Engineer: Which surface of YoeB, an endoribonuclease from Lachnospiraceae, does this nanobody cover?

The target is: MRNLMWQSDAWQEYLEFQSNKTMLKRINLLLKDVMRNGYDASYGKVELLKGDFTGYASIRIDQKNRIIFEADESMVVVIQCGNHYKDH

The starting nanobody is: QVQLQESGGGLVQAGGSLRLSCAASGTVYGSSIMGWYRQAPGKERELVASIVGDVSPKYADSVKGRFTISRDNAKNTVYLQMNSLKPEDTAVYYCAVSRLDFGDDVTSTTYWGQGTQVTVSS

This is the structural model for those sequences.
Amino acid sequence: MRNLMWQSDAWQEYLEFQSNKTMLKRINLLLKDVMRNGYDASYGKVELLKGDFTGYASIRIDQKNRIIFEADESMVVVIQCGNHYKDH
Amino acid sequence: QVQLQESGGGLVQAGGSLRLSCAASGTVYGSSIMGWYRQAPGKERELVASIVGDVSPKYADSVKGRFTISRDNAKNTVYLQMNSLKPEDTAVYYCAVSRLDFGDDVTSTTYWGQGTQVTVSS
Repeated sequence: MRNLMWQSDAWQEYLEFQSNKTMLKRINLLLKDVMRNGYDASYGKVELLKGDFTGYASIRIDQKNRIIFEADESMVVVIQCGNHYKDH
Repeated sequence: QVQLQESGGGLVQAGGSLRLSCAASGTVYGSSIMGWYRQAPGKERELVASIVGDVSPKYADSVKGRFTISRDNAKNTVYLQMNSLKPEDTAVYYCAVSRLDFGDDVTSTTYWGQGTQVTVSS
């Protein structure tokens, strides 16, 4: 099982789910699966990212929230846990 | 839109140091990649260094050990500390931000600064 590292903004996004028991449970199951299986995680749809984000992957938490991460054999680095407001 | 303001370029003797800064305005997320590219005359633009939020710095082999990238997420500012400069480091240095956008698919958009000249004399 891999170690888990959080980019600081991603950690703050994760903390915002503490009052949402159902969502927090789902996020924790997704993270556990990613820590065990990396990009081969089977819960949630793992989508490998392209271009400048090659090496990162996305998993949907729900229709608007995602976990964005990178992984190797020893570590998962989470760079997003939630959603973004779009720039319009 | 993300707008980028670069500073810190100039003329320096070989062995010297410079520190580049790039401040981003607009919406930049912690998941965004901020970084520096450079382009010397007659050459293709190449990645120098990048960082994702405050984690995962990456460097071109030619600058490892001499250059350090860092990011202040609160200020949306990325820095490039360039030490032990060589004439071959002479180039226009461009700040770039790549931002993820979420719809049905995950896509990204890259925003570029105007560039700052770094000249290293022998």

Analyst: It covers a face of strands and loops, plus the start of a helix. Nothing here is measured: all structures and effects are predictions. Numbering runs sequentially along each chain, not by an antibody scheme. Each step is compared with the parent, the best design so far.

Engineer: What about Y to L at position 29 in CDR1, G to S at 53 and V to I at 55 in CDR2, and D to N at 104 in CDR3?

Analyst: They are predicted to diminish binding sharply. In the parent, Y29 rests on target H84, and V55 on target Q7 and V77. The variant cannot be placed reliably, so contacts offer no explanation.

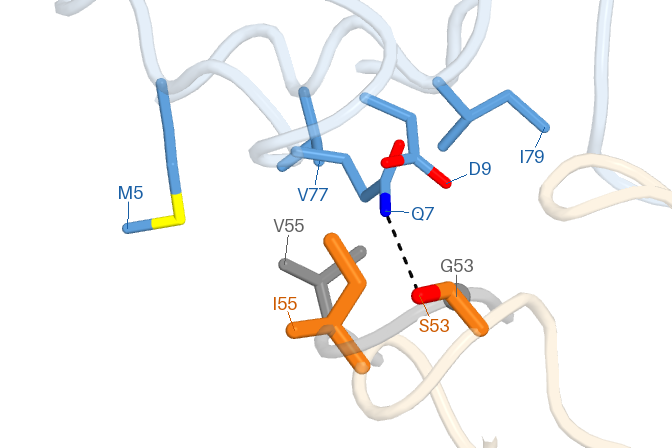
V to I at 55 and G to S at 53 near target Q7, V77 and I79, with old side chains gray, new ones orange and target residues blue. The close-ups each come from a single predicted structure, whose polar contacts are dashed; some don't hold up in repeat predictions, and the text doesn't count them.

Engineer: And T to R at position 110, in CDR3?

Analyst: That is predicted to boost binding, and becomes the parent. A hydrogen bond to target D52 turns into a salt bridge. Pairing the charges probably outweighs the loss of binder D104's backbone bond to target R60.

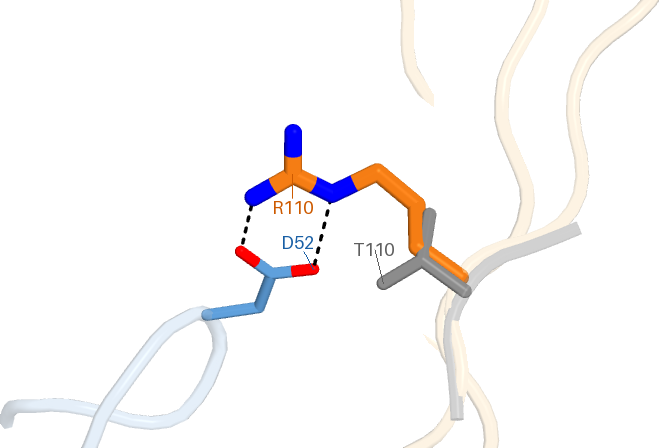
T to R at 110 beside target D52.

Engineer: What of T to I at 27 and I to V at 33 in CDR1, with D to P at 54 and S to K at 56 in CDR2?

Analyst: This is a poorer predicted binder. I27 gains packing on target D87, and K56 trades a hydrogen bond to target E70 for a salt bridge with D72. However, V33 loses target D52, and proline cannot reproduce D54's hydrogen bonds to target Q7 and S8. Either loss could contribute.

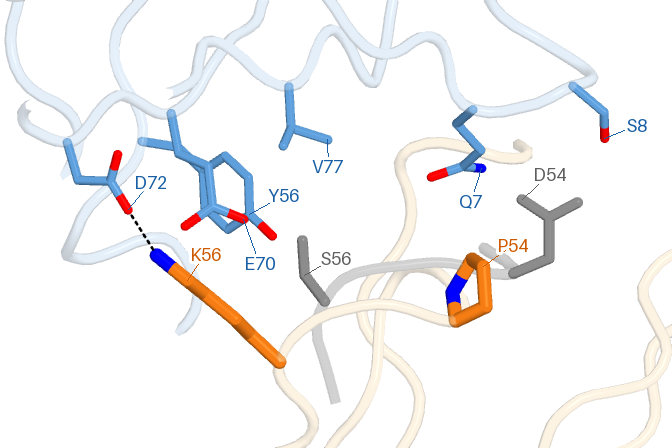
D to P at 54 and S to K at 56 near target Q7, S8, E70 and D72.

Engineer: How about I to K at position 33?

Analyst: It gives a better predicted binder, which is carried forward. Isoleucine lay against target D52 and F53. Lysine keeps the F53 contact and hydrogen bonds to the D52 backbone. A long nonpolar stem with a charged tip seems to suit this aromatic and acidic pair.

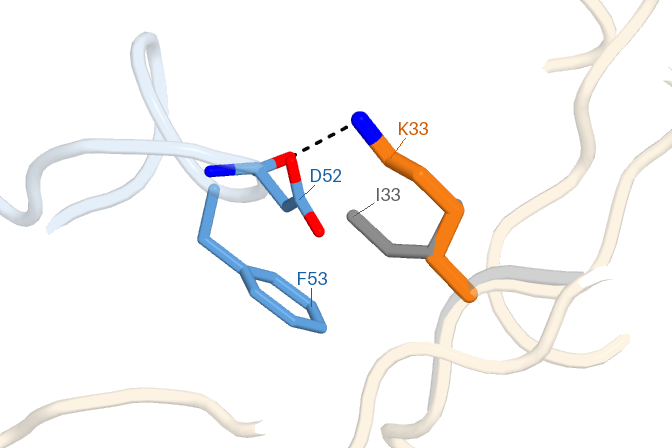
I to K at 33 beside target D52 and F53.

Engineer: And S to T at position 31, in CDR1?

Analyst: Predicted binding is diminished. Threonine still touches target I79 but drops serine's hydrogen bond to Q80, while binder D54 loses its bond to target Q7. New bonds elsewhere apparently fail to compensate.

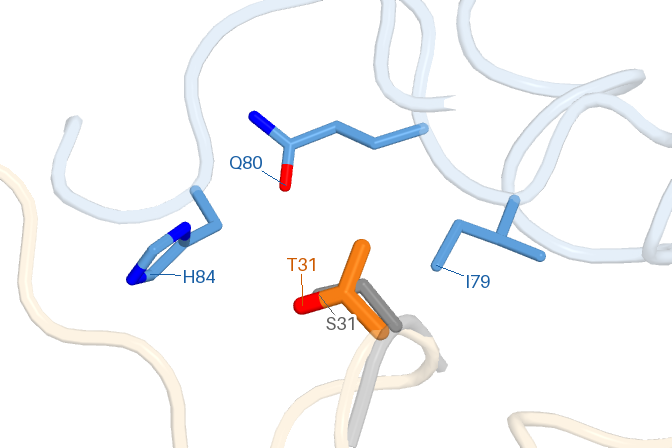
S to T at 31 near target I79, Q80 and H84.

Engineer: What about G to L at 53, with S to G at 98, R to T at 99 and F to D at 102 in CDR3?

Analyst: The result is a far poorer predicted binder. L53 gains packing on target Q7 and I79, but G98 gives up a hydrogen bond to target D52. F102 nestled among target R66, I68, Q80 and H84, whereas aspartate only grazes that patch. Losing the ring is a plausible cause, though not isolated.

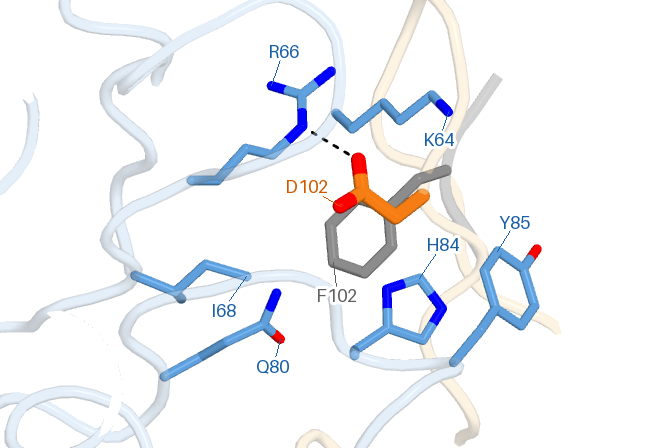
F to D at 102 near target R66, I68, Q80 and H84.

Engineer: Then Y to S at 29 and S to D at 32 in CDR1, with V to I at 55 and S to F at 56?

Analyst: Together they are predicted to diminish binding. D32 bonds to target H84 and Y85, and F56 lies on target M5, M75 and V77. Yet I55 loses target V77, and hydrogen bonds to target E70 and the S8 backbone disappear, so the gains may come at too high a price.

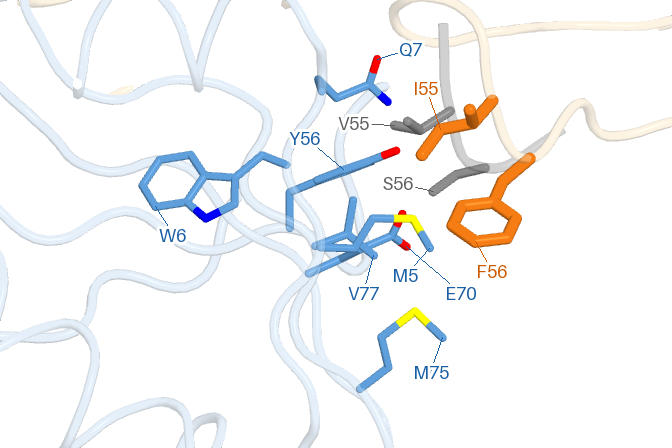
V to I at 55 and S to F at 56 near target M5, E70, M75 and V77.

Engineer: And G to S at 30 in CDR1, S to T at 31, S to P at 56 and R to N at 99?

Analyst: These are predicted to boost binding, and all four enter the parent. Where glycine made little contact, S30 hydrogen bonds to target Q7 and D9. P56 exchanges the bond to target E70 for packing on M5, while T31 and N99 only brush the target. The serine's bonds may help, but no substitution can claim the credit. T31, unfavorable alone, may simply be carried along.

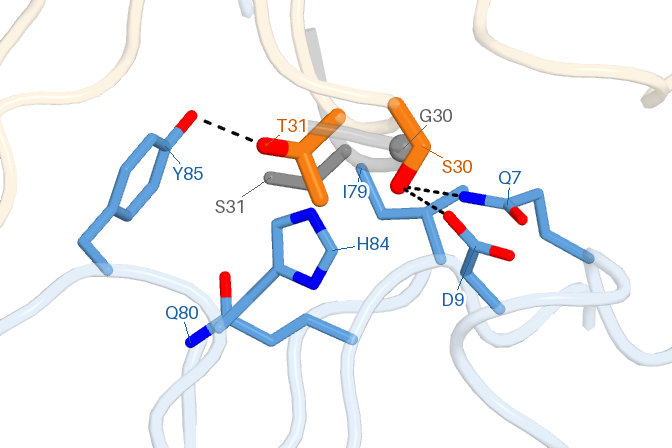
S to T at 31 and G to S at 30 near target Q7, D9, I79 and Q80.

Engineer: What of V to L at 55, S to N at 98, D to N at 104 and D to E at 105?

Analyst: Predicted binding is greatly diminished. L55 reaches target M5 as binder P56 leaves it. N98 lacks serine's hydrogen bond to target D52, and binder S30 loses its bond to target Q7. N104 keeps the backbone bond to target R60, and E105 remains near the like-charged target E47. The larger side chains may disturb a close fit.

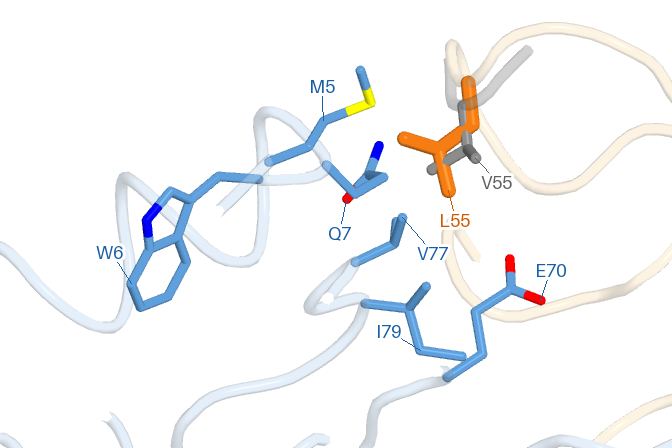
V to L at 55 near target M5, Q7 and V77.

Engineer: How about S to G at 30, T to S at 31, K to I at 33 and R to T at 110?

Analyst: That makes a poorer predicted binder. These reversions remove the hydrogen bonds to target Q7 and D9 from position 30, plus the backbone bond and salt bridge to target D52 from 33 and 110. Added packing, including S31 on target I79, seems an inadequate replacement.

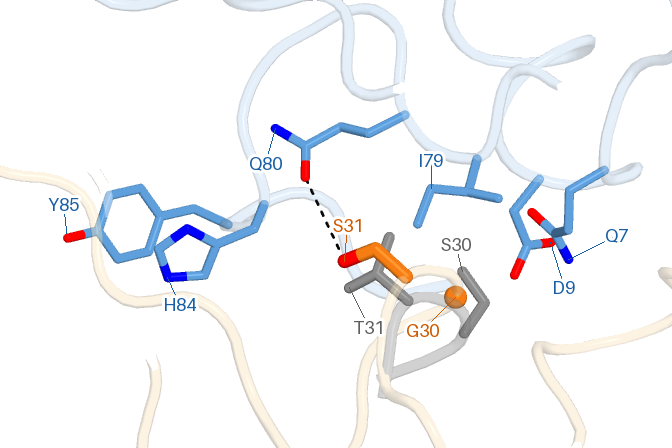
T to S at 31 and S to G at 30 near target Q7, D9 and I79.

Engineer: And D to S at position 54 alone?

Analyst: It is predicted to diminish binding severely. Aspartate bonds to both the backbone and side chain of target S8. Serine turns to target Q7 instead, and binder S30 loses its Q7 bond. A carboxylate can accept several hydrogen bonds at the start of a helix, which a lone hydroxyl probably cannot match.

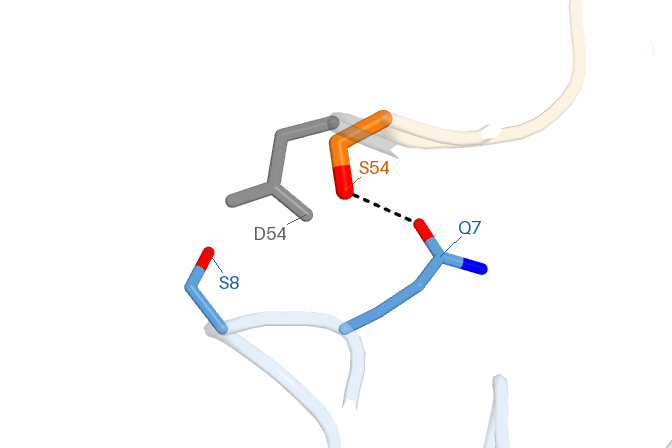
D to S at 54 beside target Q7 and S8.

Engineer: What about F to Y at position 102?

Analyst: Predicted binding is essentially unchanged, and the parent stays. Phenylalanine now sits against target R66 and Y85. Tyrosine contacts target R66, I68, Q80 and H84 and hydrogen bonds to Q80. Either ring appears to serve, with no net benefit from the hydroxyl.

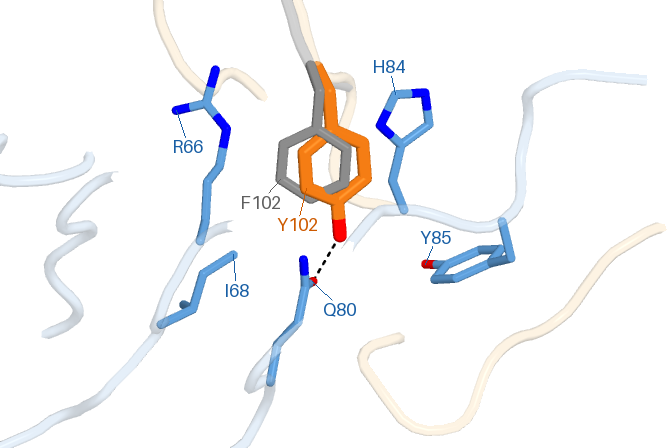
F to Y at 102 among target R66, I68, Q80, H84 and Y85.

Engineer: And D to W at position 104?

Analyst: Tryptophan makes a poorer predicted binder. The backbone bonds from binder positions 103 and 104 to target R60 both vanish, and the ring finds little contact. Its bulk may shift the loop, and it removes a negative charge near that arginine.

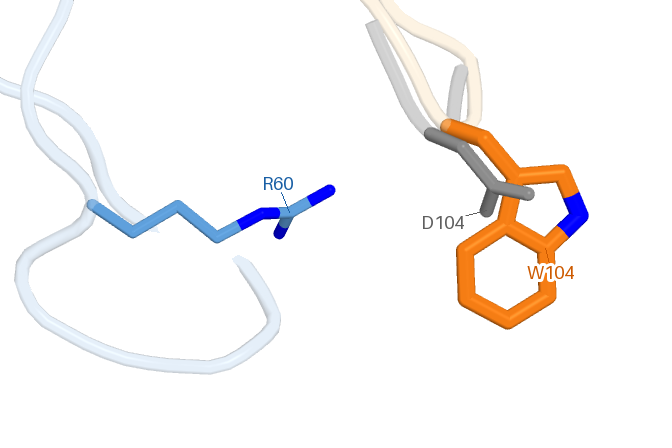
D to W at 104 beside target R60.

Engineer: Then S to H at 30, T to D at 31, D to S at 54 and R to N at 110?

Analyst: They are predicted to diminish binding markedly. H30 bonds to target E13 instead of Q7 and D9, and D31 bonds to target Q80 and H84. S54 holds only the backbone of target S8, and N110 reduces the salt bridge with target D52 to a hydrogen bond. Serine at 54 was costly alone, so it probably contributes.

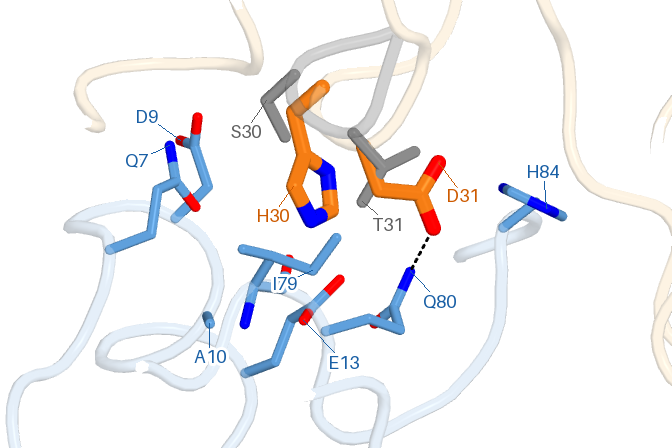
S to H at 30 and T to D at 31 near target D9, E13, Q80 and H84.

Engineer: What of N to W at position 99?

Analyst: It yields a much poorer predicted binder. Both residues merely skim target F53. Binder S30 loses its bond to target Q7, while L100 gains packing. These contacts do not explain so large a drop.

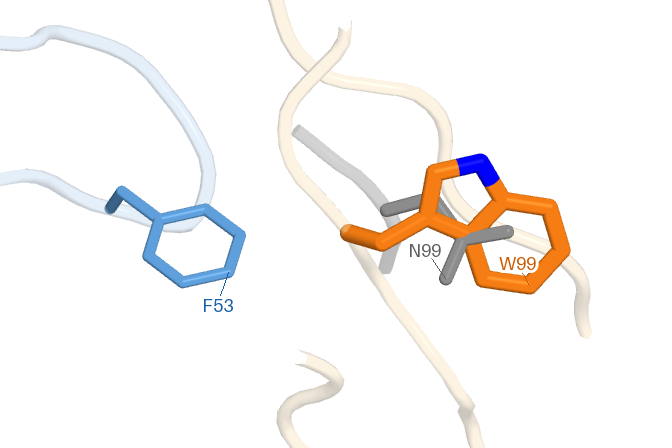
N to W at 99 near target F53.

Engineer: And S to D at 30, L to I at 100, F to E at 102 and R to K at 110?

Analyst: Predicted binding is strongly diminished. No dependable complex emerges, so the cause is uncertain. Aspartate at 30 might repel target D9, and glutamate removes the ring that lay against target R66 and Y85.

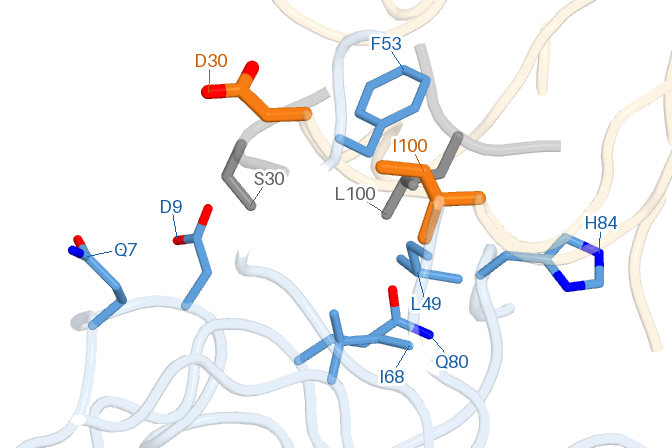
L to I at 100 and S to D at 30 near target Q7, D9, L49 and F53.

Engineer: Which design comes out best?

Analyst: The one carrying S30, T31, K33, P56, N99 and R110. It is a far better predicted binder than the start, with a confidently modelled interface.

Its sequence is: QVQLQESGGGLVQAGGSLRLSCAASGTVYSTSKMGWYRQAPGKERELVASIVGDVPPKYADSVKGRFTISRDNAKNTVYLQMNSLKPEDTAVYYCAVSNLDFGDDVTSTRYWGQGTQVTVSS

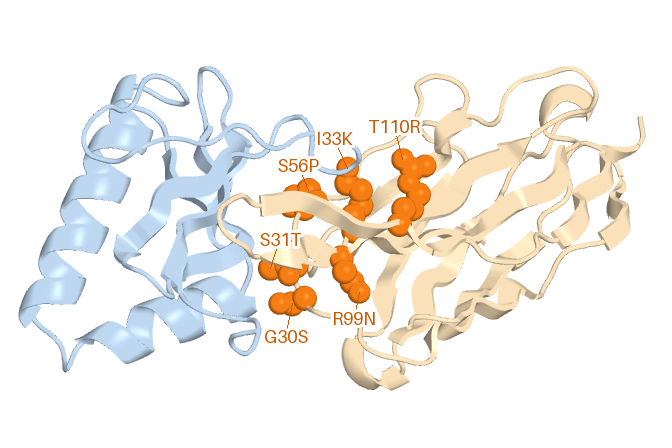
The whole final complex, with the target pale blue, the binder pale orange and side chains that differ from the start as orange spheres.

Engineer: What does this target want from a binder?

Analyst: The predictions favor positive side chains around target D52 and F53: arginine at binder position 110 for a salt bridge, and lysine at 33 for a backbone bond and packing. They favor aspartate at 54 against target S8, and either phenylalanine or tyrosine at 102 against target R66. Serine at 30, bonding to target Q7 and D9, and proline at 56, on target M5, are supported only in combination.

They disfavor serine at 54, tryptophan at 99 or 104 and, on its own, threonine at 31. Acids at 102 and larger residues at 55 appear only in unfavorable combinations, so they call for caution.